# Interface edits in a nanobody designed against FlgN

The starting design was a 115-residue nanobody that laid all three CDR loops against the helices of the flagellar biosynthesis protein FlgN.

Target sequence: MNEFITVIEDLTELFQELIQIEQTKLEAVKKNRITYVEDCMNKEQAAILKLRGLERKRELCQEKLGFEGDTFQVILSKISGEEHIMLKGMFNTLSDHVRLFQEINDSARTMIEINLHKINTAINNSQDGTKKDKKQWGGQL

Starting binder sequence: QLQLVESGGGLVQAGGSMRLSCAASRNIFYLTMGWHRQAPGKQRELVAKISLAGTSYADSVKGRFTISRDNTKNTVYLQMNSLKVEDTAVYYCAAYVLGGMESYWGQGTQVTVSS

In silico complex, binder last:
Amino acid sequence: MNEFITVIEDLTELFQELIQIEQTKLEAVKKNRITYVEDCMNKEQAAILKLRGLERKRELCQEKLGFEGDTFQVILSKISGEEHIMLKGMFNTLSDHVRLFQEINDSARTMIEINLHKINTAINNSQDGTKKDKKQWGGQL
Amino acid sequence: QLQLVESGGGLVQAGGSMRLSCAASRNIFYLTMGWHRQAPGKQRELVAKISLAGTSYADSVKGRFTISRDNTKNTVYLQMNSLKVEDTAVYYCAAYVLGGMESYWGQGTQVTVSS
Repeated sequence: MNEFITVIEDLTELFQELIQIEQTKLEAVKKNRITYVEDCMNKEQAAILKLRGLERKRELCQEKLGFEGDTFQVILSKISGEEHIMLKGMFNTLSDHVRLFQEINDSARTMIEINLHKINTAINNSQDGTKKDKKQWGGQL
Repeated sequence: QLQLVESGGGLVQAGGSMRLSCAASRNIFYLTMGWHRQAPGKQRELVAKISLAGTSYADSVKGRFTISRDNTKNTVYLQMNSLKVEDTAVYYCAAYVLGGMESYWGQGTQVTVSS
């Protein structure tokens, strides 16, 4: 149980880090700070590797506790009293962090796509010219 | 809210191959994604699952089916090879938020394997 609680806490902390990375990335995109966007993407990739490790630990902890393959809702249905109240609070906090991360990540992705579209439109408007069809501002796809 | 749309189903001869796609309306890289199927008169069953921790398969499809995802397209795939008549079912894409506190489901796509 204590290992499982620790993993849920570590996941919550990691998603708080991811939220901060996404907030910084979104602001950098709005200000056209390409190197800052790239730095945030690198930090994001490092955090994703940590997330993979924590998800594996979560699955192992659930297996040890007899909750192999169980959803958090099923786990809560098997636990009562103060432990149920504590775990429900922890699961809800983690879920809220994940949802906030998703919202900010979607906003950052949308803003990158908008900037790419603006660049492509400007290229098309000068198409008689010639020039480059560089996508210096190409975002993640 | 997360929306999931399956495609790629249809009619195929036994021994054939088919690839199902599940397009998600939002980023899915951190979610557990799964394919379930429901044959006529049977309970819905998990066929394949993909998470950050890896993949897993039902015994009935191991070695024939492969789950994968393309996070840049928010899409999960189920490659189905060496299809059998008993693989005939409606196939559903599902997404599970962090141990399944919430789950999201597609409308399903029919796969029919004829002999």

Numbering is sequential along each chain and follows no antibody scheme. Binder F29, Y30, L52, V97, L98 and M101 covered a largely nonpolar surface that included target I48, L51, F72, F91, V98 and F101. Binder R26 formed salt bridges with target E103 and D106, and binder E102 with target R99.

All structures and outcomes here were computed rather than measured, and real binding may differ. Each round edited the parent, the best design so far, and edits were carried forward only if predicted binding improved.

## Round 1

The edits were R to P at position 26 and F to H at position 29, in CDR1. Binder R26 had touched target Q102, E103 and D106, and binder F29 had rested on target I48 and F101. Set against the parent, the variant was a weaker predicted binder. It could not be placed reliably on the target. Lost salt bridges or a loop constrained by proline may have contributed, but neither edit was tested alone.

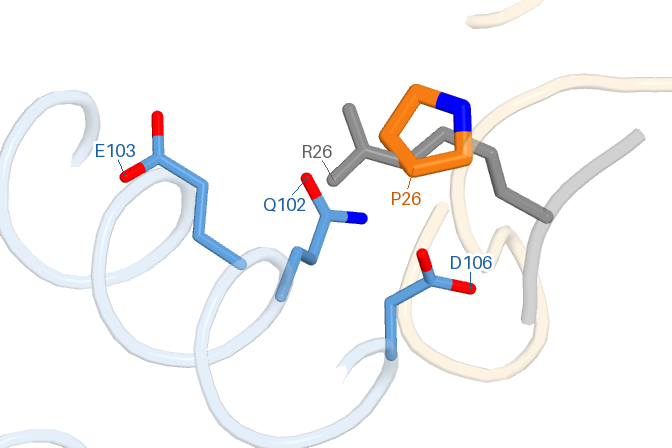
R to P at position 26 beside target Q102, E103 and D106, with the old side chain gray, the new one orange and target residues blue. Only one of the repeated predictions is pictured each time, with dashes for its possible hydrogen bonds; the description keeps to bonds found in a majority of the models.

## Round 2

The edit was E to R at position 102, in CDR3, where glutamate had formed a salt bridge with target R99. The prediction was reduced binding. No dependable arrangement emerged, but the charge reversal probably turned attraction to target R99 into repulsion.

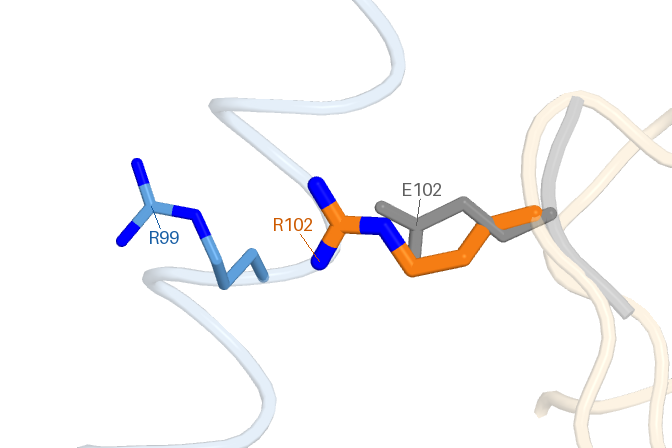
E to R at position 102, with target R99.

## Round 3

The edit was Y to M at position 30. The tyrosine had lain against target V98, F101 and Q102, hydrogen bonding to the last. The modelled interface was plausibly as stable as before. Methionine kept target F101 and Q102 and reached target F15 and L51. Binder N27 gained a hydrogen bond to target D106, while the framework lost its bonds to target R109. New nonpolar contact may have roughly offset the losses.

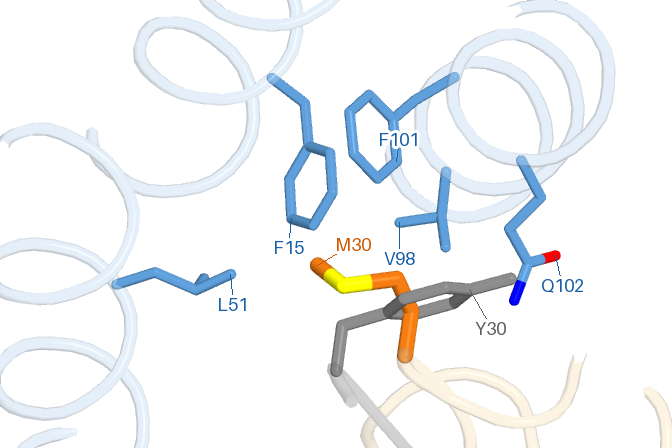
Y to M at position 30, with target F15, L51, V98, F101 and Q102.

## Round 4

The edit was G to H at position 100, a CDR3 site that had only grazed target T71 and Q73. The variant was predicted to bind about as well as the parent. Histidine settled against target T71, suggesting that this peripheral site had room for a side chain but gained little from the contact.

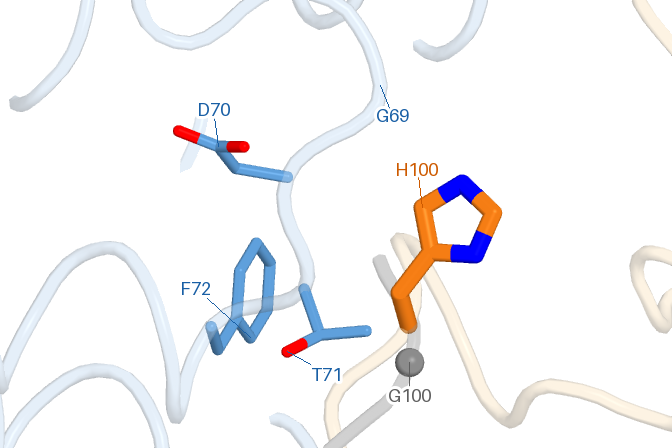
G to H at position 100, with target G69, D70, T71 and F72.

## Round 5

The edits were L to I at position 52, L to R at position 98 and G to V at position 100. Binder L52 had touched target L51 and R52, binder L98 had nestled among target F15, L94 and V98, and the glycine had skimmed target T71 and Q73. Predicted binding fell sharply, and the binder's placement became uncertain. Forcing a charged arginine into a nonpolar pocket was a plausible cause, although the other edits could have contributed.

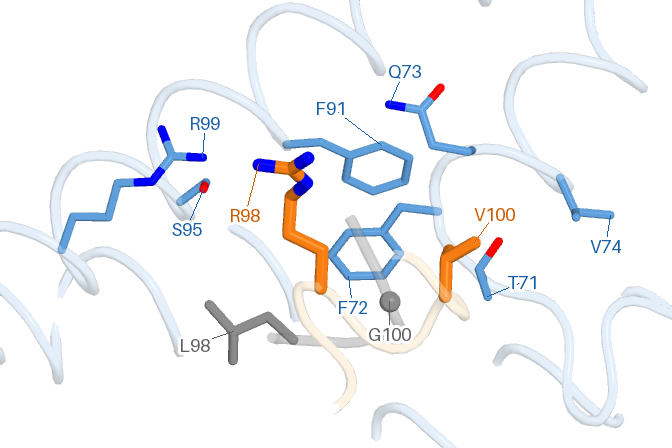
L to R at position 98 and G to V at position 100, laid onto the parent's pose, with target T71, F72, F91, S95 and R99.

## Round 6

The edits were R to N at position 26, L to R at position 52 and A to D at position 53. The arginine had paired with target E103 and D106, while in CDR2 the leucine had met target L51 and R52 and the alanine target R56. The computed interface was plausibly less stable, with no reliable geometry. Asparagine could not maintain salt bridges, and the new arginine may have been repelled by target R52.

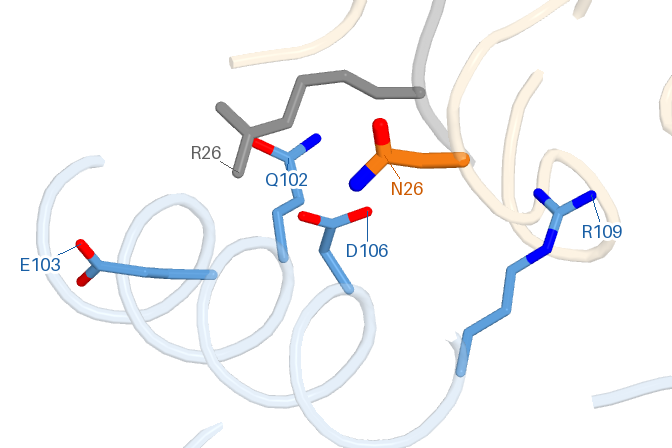
R to N at position 26, with target Q102, E103, D106 and R109.

## Round 7

The edits were R to N at position 26 and L to K at position 52, replacing the partners of target E103 and D106 and of target L51 and R52, respectively. Against the parent, this was a far weaker predicted binder. Its contacts could not be assigned. As in round 6, salt bridges were removed and positive charge was introduced near target R52, and either could have been responsible.

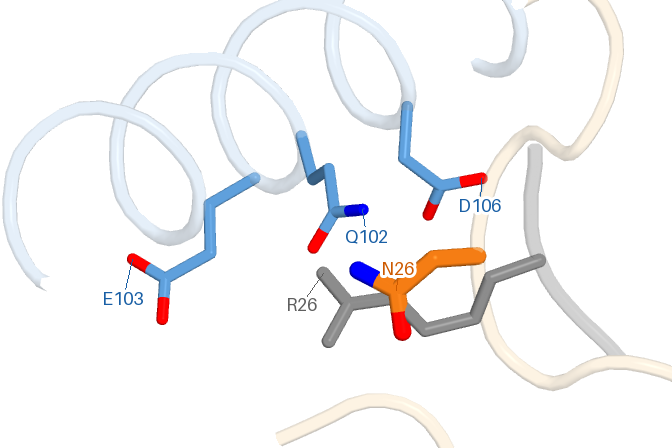
R to N at position 26, with target Q102, E103 and D106.

## Round 8

The edits were N to S at position 27, L to V at position 98 and E to G at position 102. The asparagine had hydrogen bonded to target N105, the leucine had touched target F15, L94 and V98, and the glutamate had paired with target R99. The combination was predicted to reduce binding, and no trustworthy complex resulted. Every replacement was shorter, so each may have fallen short of its former partners.

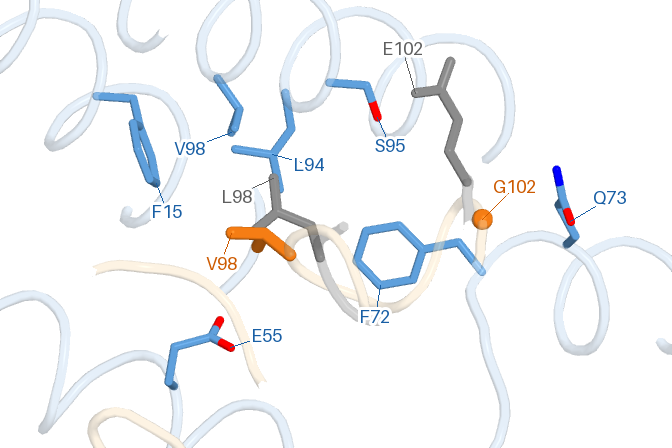
L to V at position 98 and E to G at position 102, with target F15, F72, L94, S95 and V98.

## Round 9

The edits were R to N at position 26, Y to R at position 30 and G to L at position 99. The original residues had supplied, respectively, salt bridges to target E103 and D106, contact with target V98, F101 and Q102, and a main-chain hydrogen bond with target F72. The modelled interface was plausibly much less stable, and its structure was left unresolved. Lost charge pairing, arginine on a nonpolar patch and crowding in CDR3 were all possible causes.

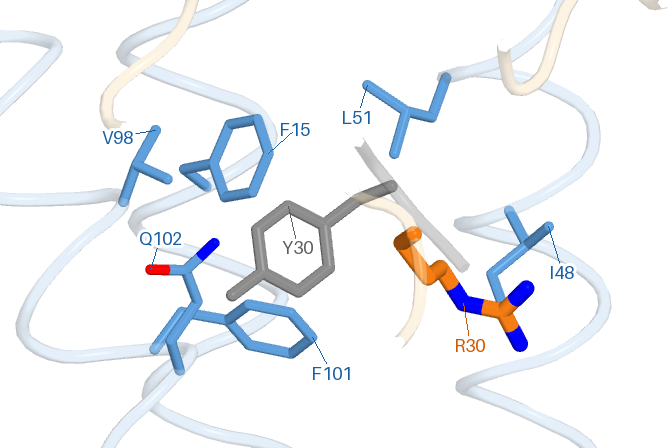
Y to R at position 30, with target F15, I48, L51, V98, F101 and Q102.

## Round 10

The edits were Y to N at position 30 and G to L at position 100. The tyrosine had covered target V98, F101 and Q102, while the glycine had scarcely reached target T71 and Q73. The variant was predicted to bind far more weakly than the parent and found no well-defined position. Since methionine had been tolerated at binder position 30, small, polar asparagine may have left the nonpolar patch uncovered, though the leucine's effect was not separated.

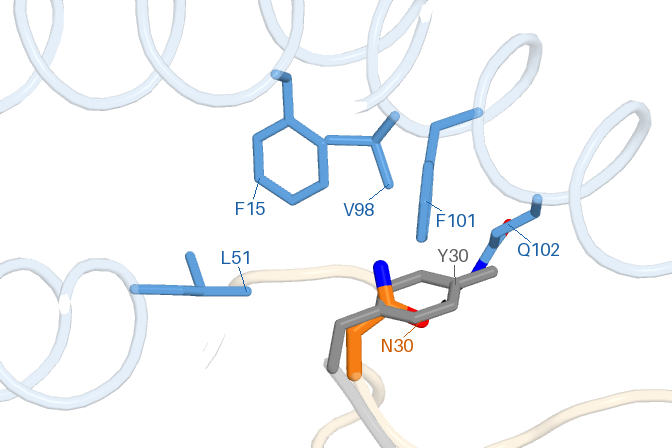
Y to N at position 30, with target F15, L51, V98, F101 and Q102.

## Round 11

The edit was G to I at position 99, whose backbone had hydrogen bonded to that of target F72. The computation indicated reduced binding and gave no secure placement. A bulky, beta-branched side chain probably hindered the close approach of the two backbones.

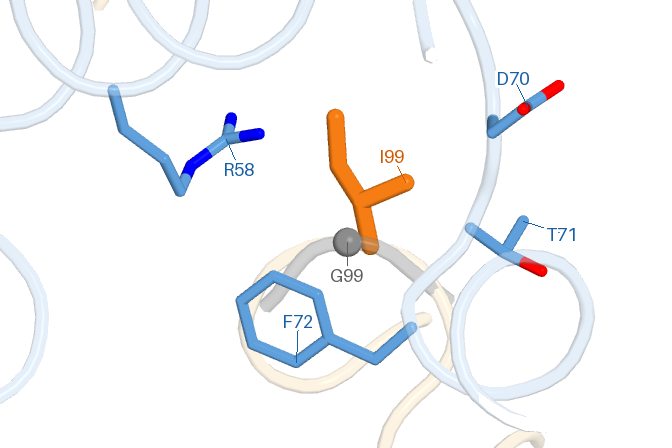
G to I at position 99, with target R58, D70, T71 and F72.

## Round 12

The edit was F to R at position 29, where the ring had leaned on target I48 and F101. The predicted interface was about as stable as before. Arginine lay near the like charge of target R109. Binder N27 and Y30 gained hydrogen bonds to target D106 and E44, respectively. Binder Y30 lost its contact with target V98 and its bond to target Q102, and binder L52 its packing against target R52. These shifts may have balanced out.

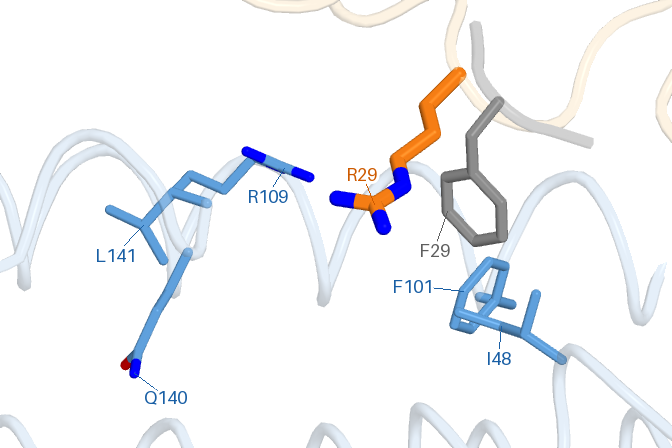
F to R at position 29, with target I48, F101, R109, Q140 and L141.

## Round 13

The edit was L to Y at position 31, a CDR1 site with no consistent target contact. The variant was a stronger predicted binder than the parent and replaced it. The new tyrosine lay against target Q102. Neighbouring binder Y30 exchanged its hydrogen bond to target Q102 for one to E44 and moved from target V98 to L51, while binder F29 left target F101. The gain plausibly came from the added ring contact, the resettling of CDR1, or both.

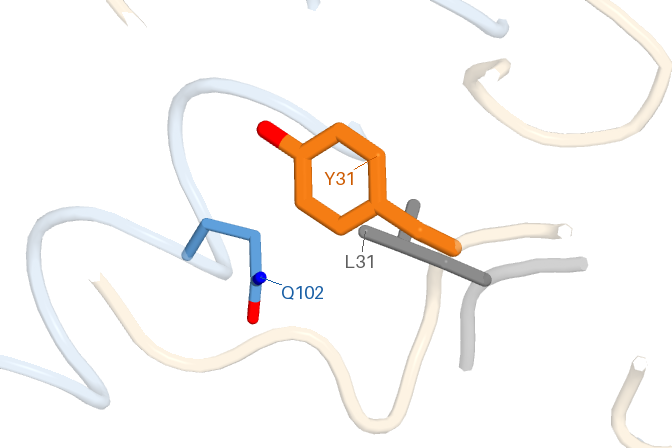
L to Y at position 31, with target Q102.

## Round 14

The edits were Y to F at position 30 and A to T at position 53. The tyrosine had bonded to target E44 and touched target I48, L51 and F101, and the alanine had met target E55 and R56. The pair was predicted to enhance binding and was carried forward. Phenylalanine sat among target F15, L51, F101 and L141. Threonine kept alanine's contacts and added a hydrogen bond to target E59 and a backbone-mediated one to target R56. Either a fully nonpolar ring in the hydrophobic patch or a hydroxyl beside the charged helix could have explained the gain.

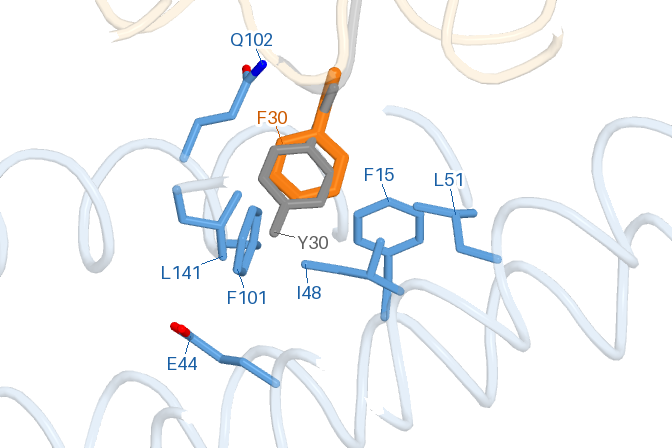
Y to F at position 30, with target F15, E44, I48, L51, F101 and L141.

## Round 15

The edits were G to A at position 99 and M to S at position 101. The glycine had bonded to the backbone of target F72, and the methionine had lain against target F72, L76, F91 and S95. The modelled interface was plausibly less stable. Alanine preserved the backbone bond, and serine hydrogen bonded to target N92 and S95, but binder G100 lost a backbone bond to target F72 and binder F30 left target F15. Serine's polar contacts probably failed to replace methionine's nonpolar burial.

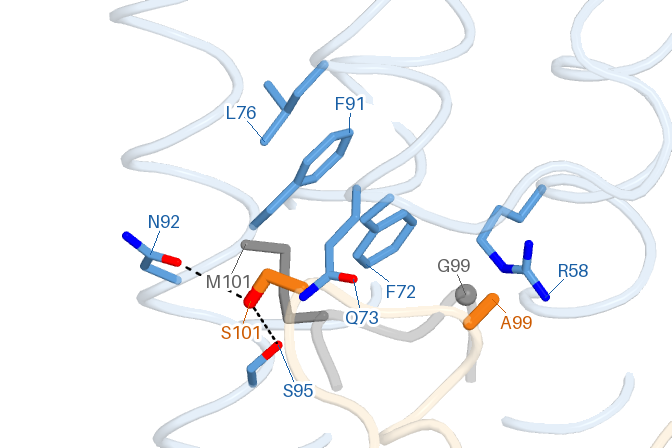
M to S at position 101 and G to A at position 99, with target F72, L76, F91, N92 and S95.

## Round 16

The edits were V to S at position 97, G to A at position 99 and G to D at position 100. The valine had touched target V98, and both glycines had bonded to the backbone of target F72. The variant was a stronger predicted binder than the parent, and all three edits were kept.

CDR3 changed partners. Serine hydrogen bonded to target Q102, alanine lay against target V98 and R99 with a backbone bond to the latter, and aspartate only brushed target R99. Binder Y96 and L98 took over contact with target F72, while binder F30 and L98 left target F15 and binder Y31 left target Q102. The benefit likely arose from the loop's overall repositioning and could not be assigned to one edit.

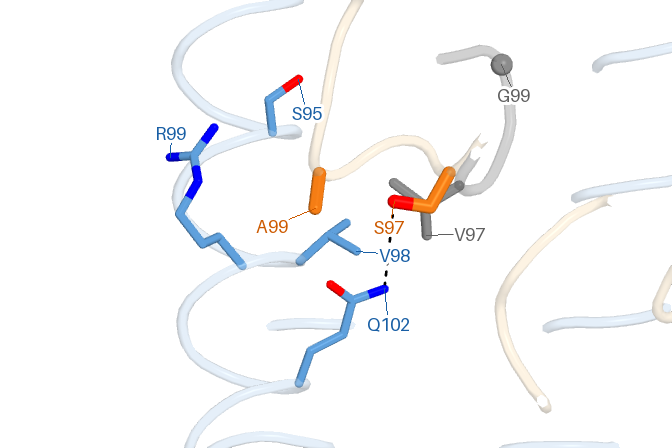
G to A at position 99 and V to S at position 97, with the parent laid onto the new pose beside target S95, V98, R99 and Q102.

## The resulting design and the target's preferences

The round 16 variant was the best overall and was predicted to bind far better than the start. It carried the new residues F30, Y31, T53, S97, A99 and D100.

Final binder sequence: QLQLVESGGGLVQAGGSMRLSCAASRNIFFYTMGWHRQAPGKQRELVAKISLTGTSYADSVKGRFTISRDNTKNTVYLQMNSLKVEDTAVYYCAAYSLADMESYWGQGTQVTVSS

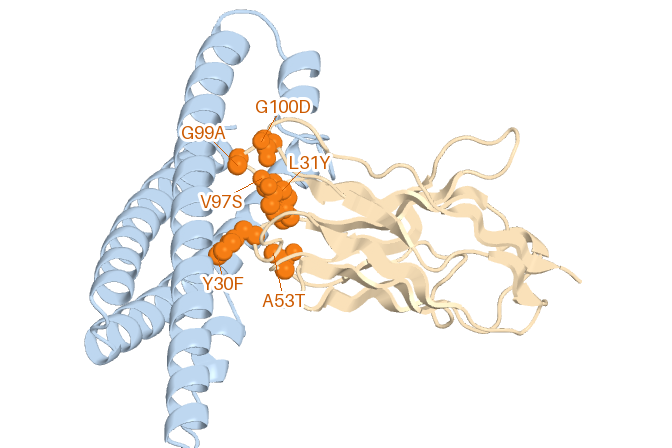
The whole final complex, with the target pale blue, the binder pale orange and side chains that differ from the start as orange spheres.

The predictions favored nonpolar cover for two target patches: phenylalanine at binder position 30 against target I48, L51, F101 and L141, and methionine at binder position 101 against target F72 and F91. Leucines at binder positions 52 and 98 flanked these contacts. Tyrosine at position 31 was the only gain shown by a single edit, although its direct contact did not persist.

Around these patches, the favored design made polar contacts: binder R26 with target D106, binder N27 with target N105 and R109, binder T53 with target E59, and binder S97 with target Q102. Position 99 suited a small residue, glycine or alanine, while positions 29 and 100 each tolerated a very different side chain.

Single edits argued against isoleucine at binder position 99 and arginine at 102, although the latter site's original salt bridge was not among the final contacts. Combined edits argued, less certainly, against removing binder R26, placing positive charge at 30, 52 or 98, and putting small polar residues at 30 or 101.